Substitutions in an antibody Fv against a bacterial molybdopterin synthase sulfur carrier subunit

Target sequence: MRVNVHFYGFVRDVVDTSRIAIETSQDISVRELLDLASKRFGEALRERLLSGSGELQANVRVFVGEDETASLETPISDGQNGSTEVKVFVLSATAGG

Starting Fv, numbered sequentially along each chain: VH: EVQLVESGGGLVQPGGSLRLSCAASGFTGRMNLIHWVRQAPGKGLEWVGWILIPYEYPDYADSVKGRFTISADTSKNTAYLQMNSLRAEDTAVYYCARARPSSDYWGQGTLVTVSS VL: DIQMTQSPSSLSASVGDRVTITCRASQDISDWPAWYQQKPGKAPKLLIYSAHNLQSGVPSRFSGSGSGTDFTLTISSLQPEDFATYYCQQHLDEGWTFGQGTKVEIK

Computed backbone of the complex, before any changes:
């Protein structure tokens, strides 16, 4: 399965490219996807996306296809032709406002 | 059925302003990432910018930054392109389009002519 | 910024010909490009996404290939309805970047 991840907004200082592909031999959750992306770009991305308790920061929105995810534990299903689009928006410079 | 309908195009003098609308209907998902793309007569496609409607978060091409503003009215599921300080090179058909995952949806386009 | 350079800018071909249009990115974009068809007076229509995936409803005579910086759109047997302008597109950055277009004319 191929998951195409696209980052938008206040995230450009912690990623070197805004769009990546993650290849996996098995279904993964949104949490696992964000963990893989953080390994690619470093702990600064993880801290931008996730709180210390491991939940999405308040200013972060994740869409799997056209649907905003209700839970980081949501499994990512195959899309058409075995690929899925995931969009990650960081809507402000800080989570706390 | 998914539809995007642009409106608000017309003739305007250099230095003038014009506001375009992109009304979206028939979408079943929650994300509404709307792109504006323009095409000068006889020329290719040029990306102008985008907005994420539920959160009114826009971005712009360098060629229009500072002159164009993209906004939205989420209650009407409508994006707007406010064009200020218009130049002759802004003459184009302006399309709105919704990003895939499975297919792009494009409006019919609205013509903006910037001429004395 | 990533530039997309498309070649040729125009071509004429006969019904039944194999047509190849090329697109070169200014840097490695892997297999992200899309291809669009646009007929006069109409909005662009998506043909190929993620370099080689055919959009639903697109005839199998269309195919995309390539990776890295070099990508191609091939029409295996040109039909009269394929008279159009074709654009490659990438979206590795947050925005979209299009090639300058290739106009295909039927002889």
């Amino acid at each position: 399965m191929r998951v195409n991840v696209h980052f938008y907004g206040f995230v450009r200082d912690v990623v070197d490219t805004s769009r990546i592909a993650i290849e996996t031999s098995q279904d993964i959750s949104v949490r696992e996807l964000l963990d893989l992306a953080s390994k690619r770009f470093g702990e600064a991305l993880r801290e931008r996306l996730l709180s210390g308790s491991g939940e999405l920061q308040a200013n972060v929105r994740v869409f799997v296809g056209e649907d905003e995810t209700a839970s980081l534990e949501t499994p990512i299903s195959d899309g058409q032709n075995g690929s899925t689009e995931v969009k990650v928006f960081v809507l402000s410079a800080t989570a706390g406002g | 059925e998914v539809q995007l309908v642009e409106s608000g195009g017309g003739l305007v003098q250099p230095g003038g302003s014009l506001r375009l609308s992109c009304a979206a209907s028939g979408f079943t998902g929650r994300m509404n990432l709307i792109h504006w793309v323009r095409q000068a007569p006889g020329k290719g496609l040029e990306w102008v910018g985008w907005i994420l409607i539920p959160y009114e978060y826009p971005d712009y091409a360098d060629s229009v930054k500072g002159r164009f503003t993209i906004s939205a009215d989420t209650s009407k599921n409508t994006a707007y392109l406010q064009m200020n300080s218009l130049r002759a090179e802004d003459t184009a058909v302006y399309y709105c389009a919704r990003a895939r995952p499975s297919s792009d949806y494009w409006g019919q386009g609205t013509l903006v002519t910037v001429s004395s | 910024d990533i530039q997309m350079t498309q070649s040729p800018s125009s071509l004429s071909a006969s019904v039944g010909d194999r047509v190849t249009i090329t697109c070169r990115a200014s840097q490695d974009i892997s297999d992200w490009p899309a291809w669009y068809q646009q007929k006069p007076g109409k909005a662009p229509k998506l043909l190929i996404y993620s370099a080689h995936n055919l959009q639903s409803g697109v005839p199998s005579r269309f195919s995309g290939s390539g990776s890295g910086t070099d990508f191609t759109l091939t029409i295996s047997s040109l039909q009269p309805e394929d008279f159009a302008t074709y654009y490659c597109q990438q979206h590795l950055d947050e925005g979209w970047t299009f090639g300058q277009g290739t106009k295909v004319e039927i002889k």

All structures, and all judgments of whether a substitution strengthens, weakens or preserves binding, are computed rather than measured.

Candidate 1. Heavy L33Y replaces a CDR-H1 leucine that rests against target Tyr8 and Lys87. Relative to the starting design, the first incumbent, it is predicted to bind far worse and is discarded. No reliable pose emerges, so the cause is uncertain, but a rigid phenol ring may be too large for the space.

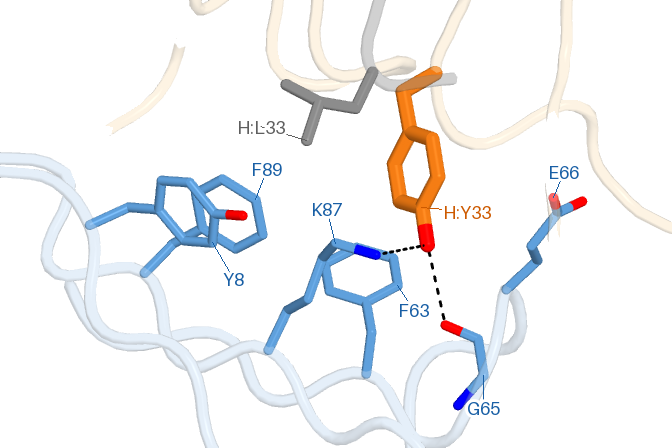
Heavy L33Y near target Tyr8, Lys87 and Phe89, with the old side chain gray, the new one orange and target residues blue. The close-ups each come from a single predicted structure, whose polar contacts are dashed; the discussion ignores those that don't recur across predictions.

Candidate 2. Light D93S changes a CDR-L3 aspartate that only grazes target His6 and Ser18. The variant behaves in the model as roughly equivalent to the incumbent, which stays. Serine hydrogen-bonds to the backbone of target Phe7, lies against Tyr8 and bonds to Ser18 through its own backbone. These polar contacts may merely repay the cost of displacing water.

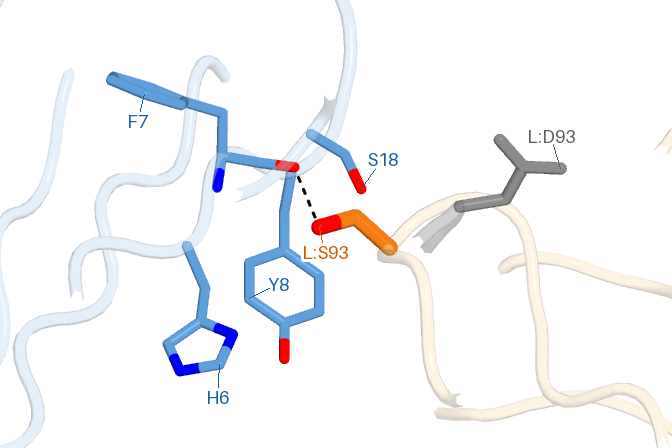
Light D93S with target His6, Phe7, Tyr8 and Ser18, the old binder superposed on the new pose.

Candidate 3. Heavy R30T and M31L alter neighbors in CDR-H1, where Arg30 skims target Glu66 and Glu68 and Met31 has no lasting contact. The pair leaves the Fv a stronger predicted binder and becomes the incumbent. Thr30 hydrogen-bonds to the backbone of both glutamates, and both new residues form main-chain hydrogen bonds with Glu66. Leu31 settles against target Phe63, Glu66, Lys87 and Phe89, while heavy Leu33 loses Lys87. Backbone pairing and nonpolar burial plausibly explain the gain, though neither substitution can be credited alone.

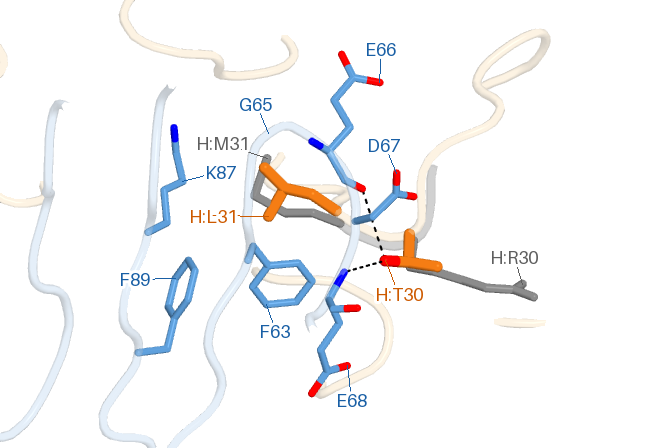
Heavy R30T and M31L with target Phe63, Glu66, Glu68, Lys87 and Phe89.

Candidate 4. Light Y49F removes the hydroxyl from a framework tyrosine that hydrogen-bonds to target Asn81. The prediction flags little change in affinity, and the incumbent stands. Phe49 makes no persistent contact, which suggests that the Asn81 bond is worth little. Elsewhere, heavy Leu33 regains target Lys87, heavy Thr30 loses some backbone hydrogen bonds, and heavy Leu31 leaves target Phe63.

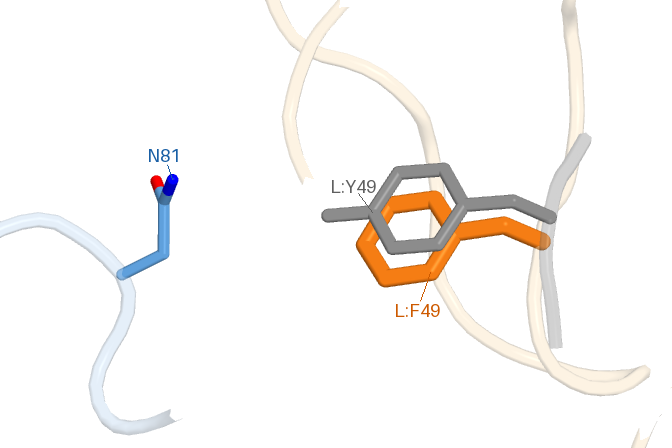
Light Y49F beside target Asn81.

Candidate 5. Heavy L52F enlarges a CDR-H2 leucine seated on target Phe63 and Phe89. The modelled grip on the target loosens sharply, and Leu52 is kept. The variant cannot be placed with confidence. Phenylalanine is also hydrophobic, so the likely problem is shape: its flat ring may not fit where the branched leucine does.

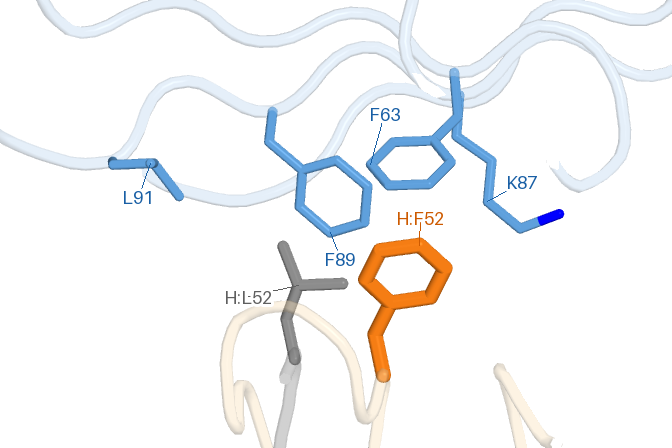
Heavy L52F near target Phe63, Lys87, Phe89 and Leu91.

Candidate 6. Heavy Y55I replaces a CDR-H2 tyrosine that hydrogen-bonds to target Arg61 and Glu68 and lies along Arg61 and Leu91. Compared with the incumbent, it is expected to bind much worse and is set aside. Its pose is unresolved. Isoleucine has neither the hydroxyl nor the ring, and either could matter on this partly charged, partly nonpolar surface.

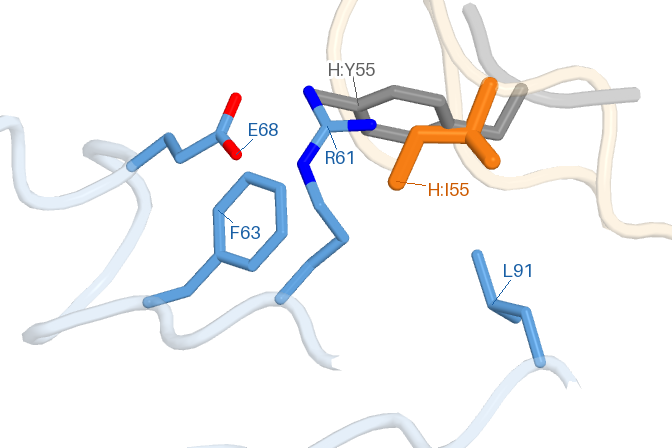
Heavy Y55I near target Arg61, Phe63, Glu68 and Leu91.

Candidate 7. Heavy T30K exchanges the threonine that hydrogen-bonds to the backbone of target Glu66 and Glu68. The variant behaves computationally as a compromised binder, so Thr30 remains. Lysine only brushes target Glu66 and Asp67, although heavy Tyr55 picks up target Phe63. Like the original arginine, it hardly engages this acidic loop, which appears to suit a short hydrogen-bonding residue better than a long cation.

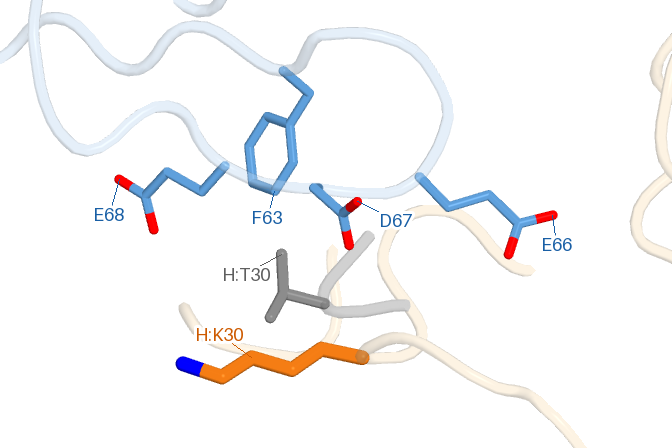
Heavy T30K with target Phe63, Glu66, Asp67 and Glu68.

Candidate 8. Light D31W and L92T are made together. Asp31, in CDR-L1, forms a salt bridge with target Arg2; Leu92, in CDR-L3, leans on target Arg19 and bonds to His6 through its backbone. The pair leaves the Fv a far weaker predicted binder and is dropped. No dependable pose is obtained. The lost charge pair, the bulk of tryptophan or reduced packing on Arg19 could each be responsible.

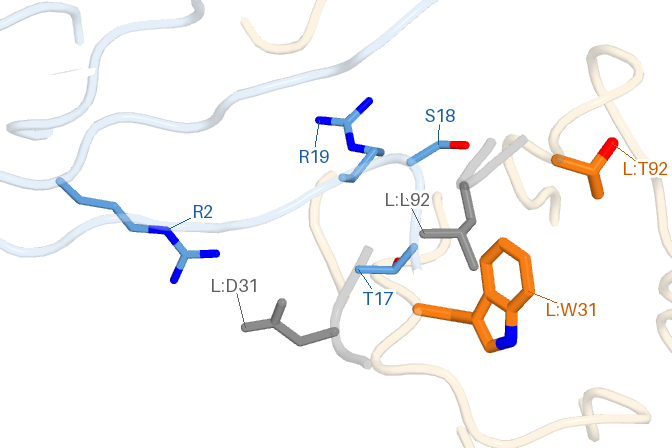
Light D31W and L92T near target Arg2, Ser18 and Arg19, the variant superposed on the earlier design's pose.

Candidate 9. Heavy L52G removes the side chain that contacts target Phe63 and Phe89. The calculation flags a large loss of affinity, and the incumbent is unchanged. The model settles on no convincing arrangement. Glycine would leave the aromatic patch uncovered and the loop more flexible; together with candidate 5, this suggests a need for a closely fitting side chain.

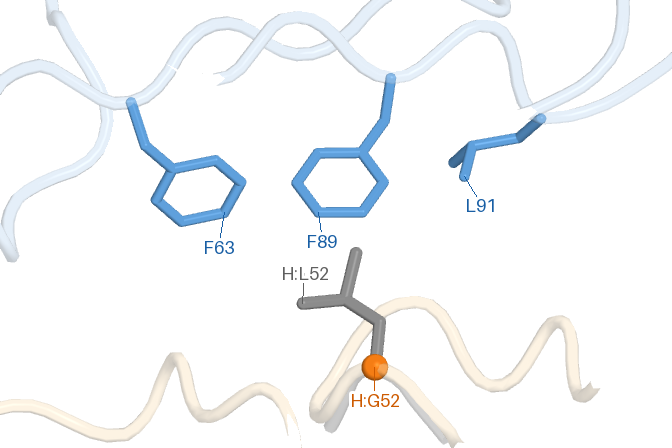
Heavy L52G near target Phe63, Phe89 and Leu91, the variant superposed on the earlier design's pose.

Candidate 10. Light H91D replaces a CDR-L3 histidine that hydrogen-bonds to target Arg19. The predicted grip tightens, and this variant becomes the incumbent. Asp91 forms a salt bridge with Arg19, packs against target His6 and bonds to it through the backbone. A carboxylate complements arginine better than a mostly neutral imidazole does, which probably outweighs the loss of the hydrogen bond from light Glu94 to the backbone of target Gly9.

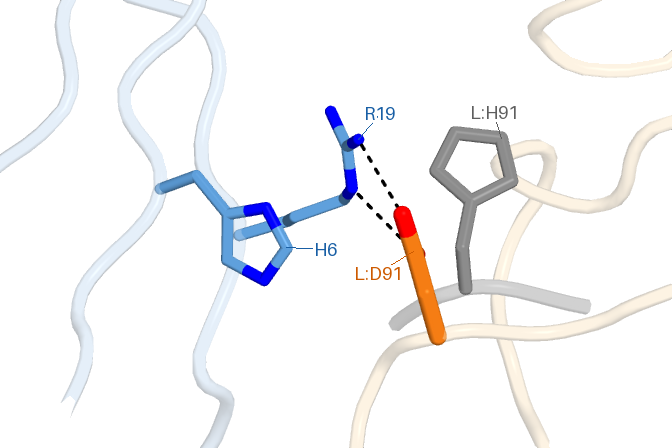
Light H91D with target His6 and Arg19.

Candidate 11. Heavy Y57F takes the hydroxyl from a CDR-H2 tyrosine that lies on target Phe10 and Leu91 and hydrogen-bonds to the Leu91 backbone. Relative to the incumbent, it is predicted to bind better and is carried forward. Phe57 keeps the packing and also reaches target Gly9. A plain ring may sit more comfortably on this nonpolar patch, with no hydroxyl to strip of water.

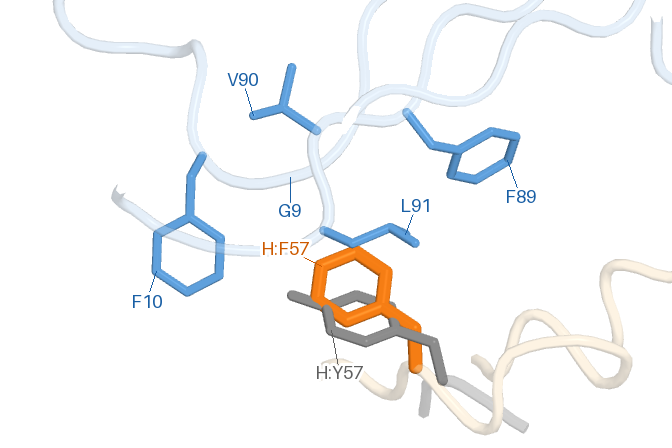
Heavy Y57F with target Gly9, Phe10, Phe89 and Leu91.

Candidate 12. Heavy P101R changes a CDR-H3 proline that rests on target Gly65, Glu66 and Glu85. The variant behaves as a poorer binder in the model and is not retained. Arg101 forms a salt bridge with Glu85 but gives up the other contacts and approaches the like charge of target Arg19. Heavy Thr30 and Leu31 also shed contacts, while heavy Phe57 gains target Phe89. Repulsion and the loss of proline's rigidity may outweigh the new ion pair.

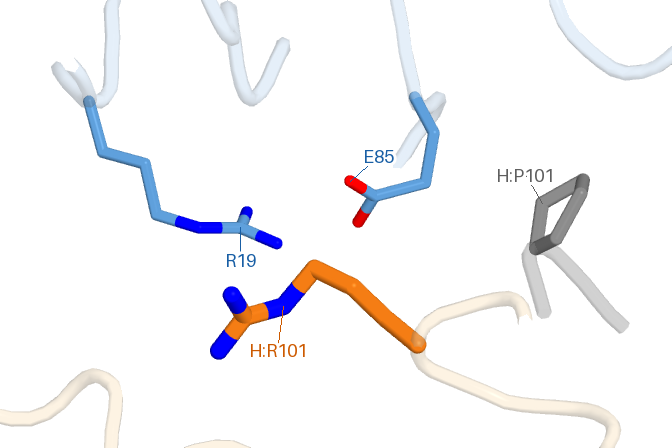
Heavy P101R with target Arg19 and Glu85, the old binder superposed on the new pose.

Candidate 13. Heavy A99F enlarges a CDR-H3 alanine with no stable target contact. It leaves the Fv a weaker predicted binder, and Ala99 stays. Phe99 does not engage the target either, and heavy Phe57 adds packing on target Phe89. The contacts do not explain the loss; crowding within the antibody is one possibility.

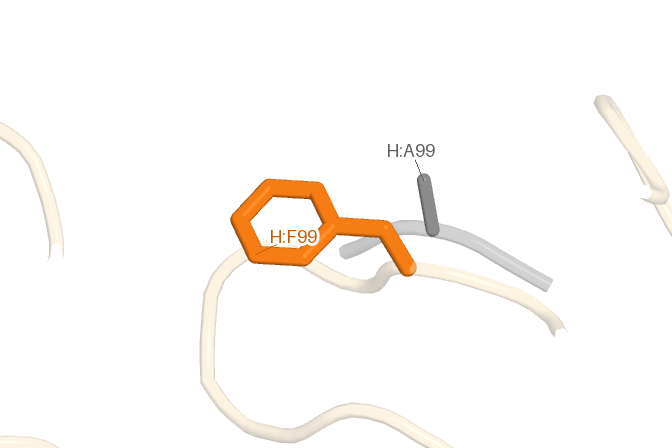
Heavy A99F, with no target residue close enough to be drawn.

Candidate 14. Heavy L52D puts a carboxylate in place of the leucine on target Phe63 and Phe89. A large drop in affinity is flagged in the prediction, and leucine is again retained. No trustworthy pose results. Aspartate resembles leucine in outline, but burying its charge against aromatic rings would be costly. The position seems to require both the fit and the hydrophobicity of leucine.

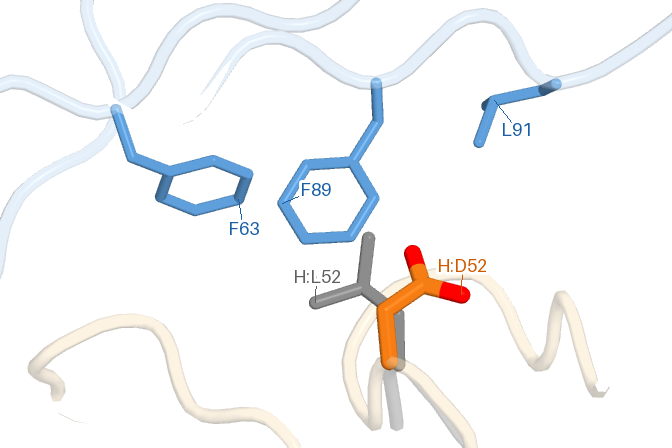
Heavy L52D near target Phe63, Phe89 and Leu91, the variant superposed on the earlier design's pose.

Candidate 15. Heavy R100L is combined with light W32F. Arg100, in CDR-H3, is in marginal contact with target Lys87, and Trp32, in CDR-L1, covers target Asn4, Arg19, Ile20 and Ala21. The computed grip neither tightens nor loosens appreciably, and the incumbent stays. Leu100 meets target Glu66, and Phe32 covers the same residues as tryptophan. Heavy Phe57 and light Asp91 add packing on target Phe89 and Arg19, respectively. A smaller ring may suffice, although opposing effects of the two substitutions could cancel.

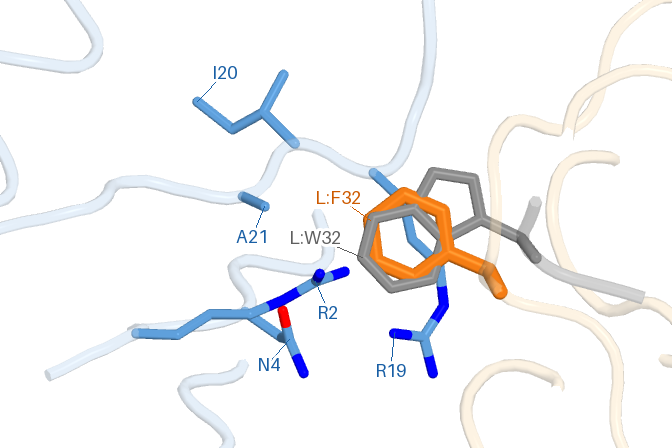
Light W32F with target Asn4, Arg19, Ile20 and Ala21.

Candidate 16. Heavy P101R is paired with light W32F, replacing the proline on target Gly65, Glu66 and Glu85 and the tryptophan on target Asn4, Arg19, Ile20 and Ala21. Against the incumbent, the pair is expected to bind worse and is discarded. Arg101 touches only Glu85, without a salt bridge, and Phe32 loses Ala21; heavy Phe57 and light Asp91 gain the same packing as in candidate 15. Because P101R is also unfavorable alone, it is the likelier cause.

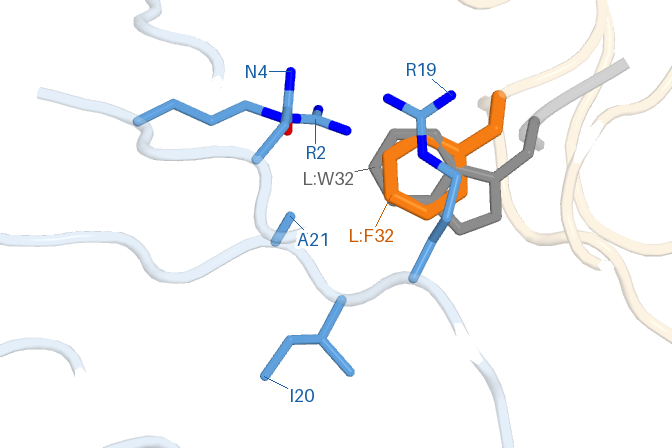
Light W32F near target Arg2, Asn4, Arg19, Ile20 and Ala21.

The best design is candidate 11, which carries heavy R30T, M31L and Y57F and light H91D. It has a confidently modelled interface and is predicted to bind far better than the starting Fv.

Final sequence: VH: EVQLVESGGGLVQPGGSLRLSCAASGFTGTLNLIHWVRQAPGKGLEWVGWILIPYEFPDYADSVKGRFTISADTSKNTAYLQMNSLRAEDTAVYYCARARPSSDYWGQGTLVTVSS VL: DIQMTQSPSSLSASVGDRVTITCRASQDISDWPAWYQQKPGKAPKLLIYSAHNLQSGVPSRFSGSGSGTDFTLTISSLQPEDFATYYCQQDLDEGWTFGQGTKVEIK

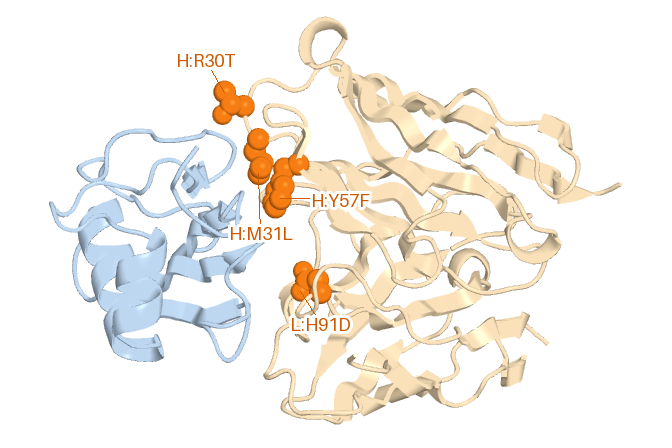
The final complex, with the target pale blue, the Fv pale orange and side chains that differ from the start as orange spheres.

The predictions favor close nonpolar coverage of target Tyr8, Phe63 and Phe89, supplied by leucines at heavy 31, 33 and 52 and by heavy Trp50. Beside this core, they favor phenylalanine at heavy 57 on target Gly9, Phe10 and Leu91, and tyrosine at heavy 55 for target Arg61 and Glu68. The acidic target loop from Glu66 to Glu68 suits backbone pairing with heavy Thr30 and Leu31, with proline at heavy 101 alongside. Target Arg19 suits aspartate at light 91, flanked by an aromatic ring at light 32. Heavy Arg98 and light Glu94 form salt bridges with target Glu66 and Arg12, respectively, but their contribution is untested.

The predictions disfavor enlarging, removing or charging heavy Leu52, and likewise tyrosine at heavy 33, isoleucine at heavy 55, phenylalanine at heavy 99 and the light D31W and L92T pair. Long cations at heavy 30 and 101 are also disfavored, despite the acidic target residues nearby. Light 49 and 93 appear more tolerant, since gaining or losing hydrogen bonds there leaves predicted binding about the same.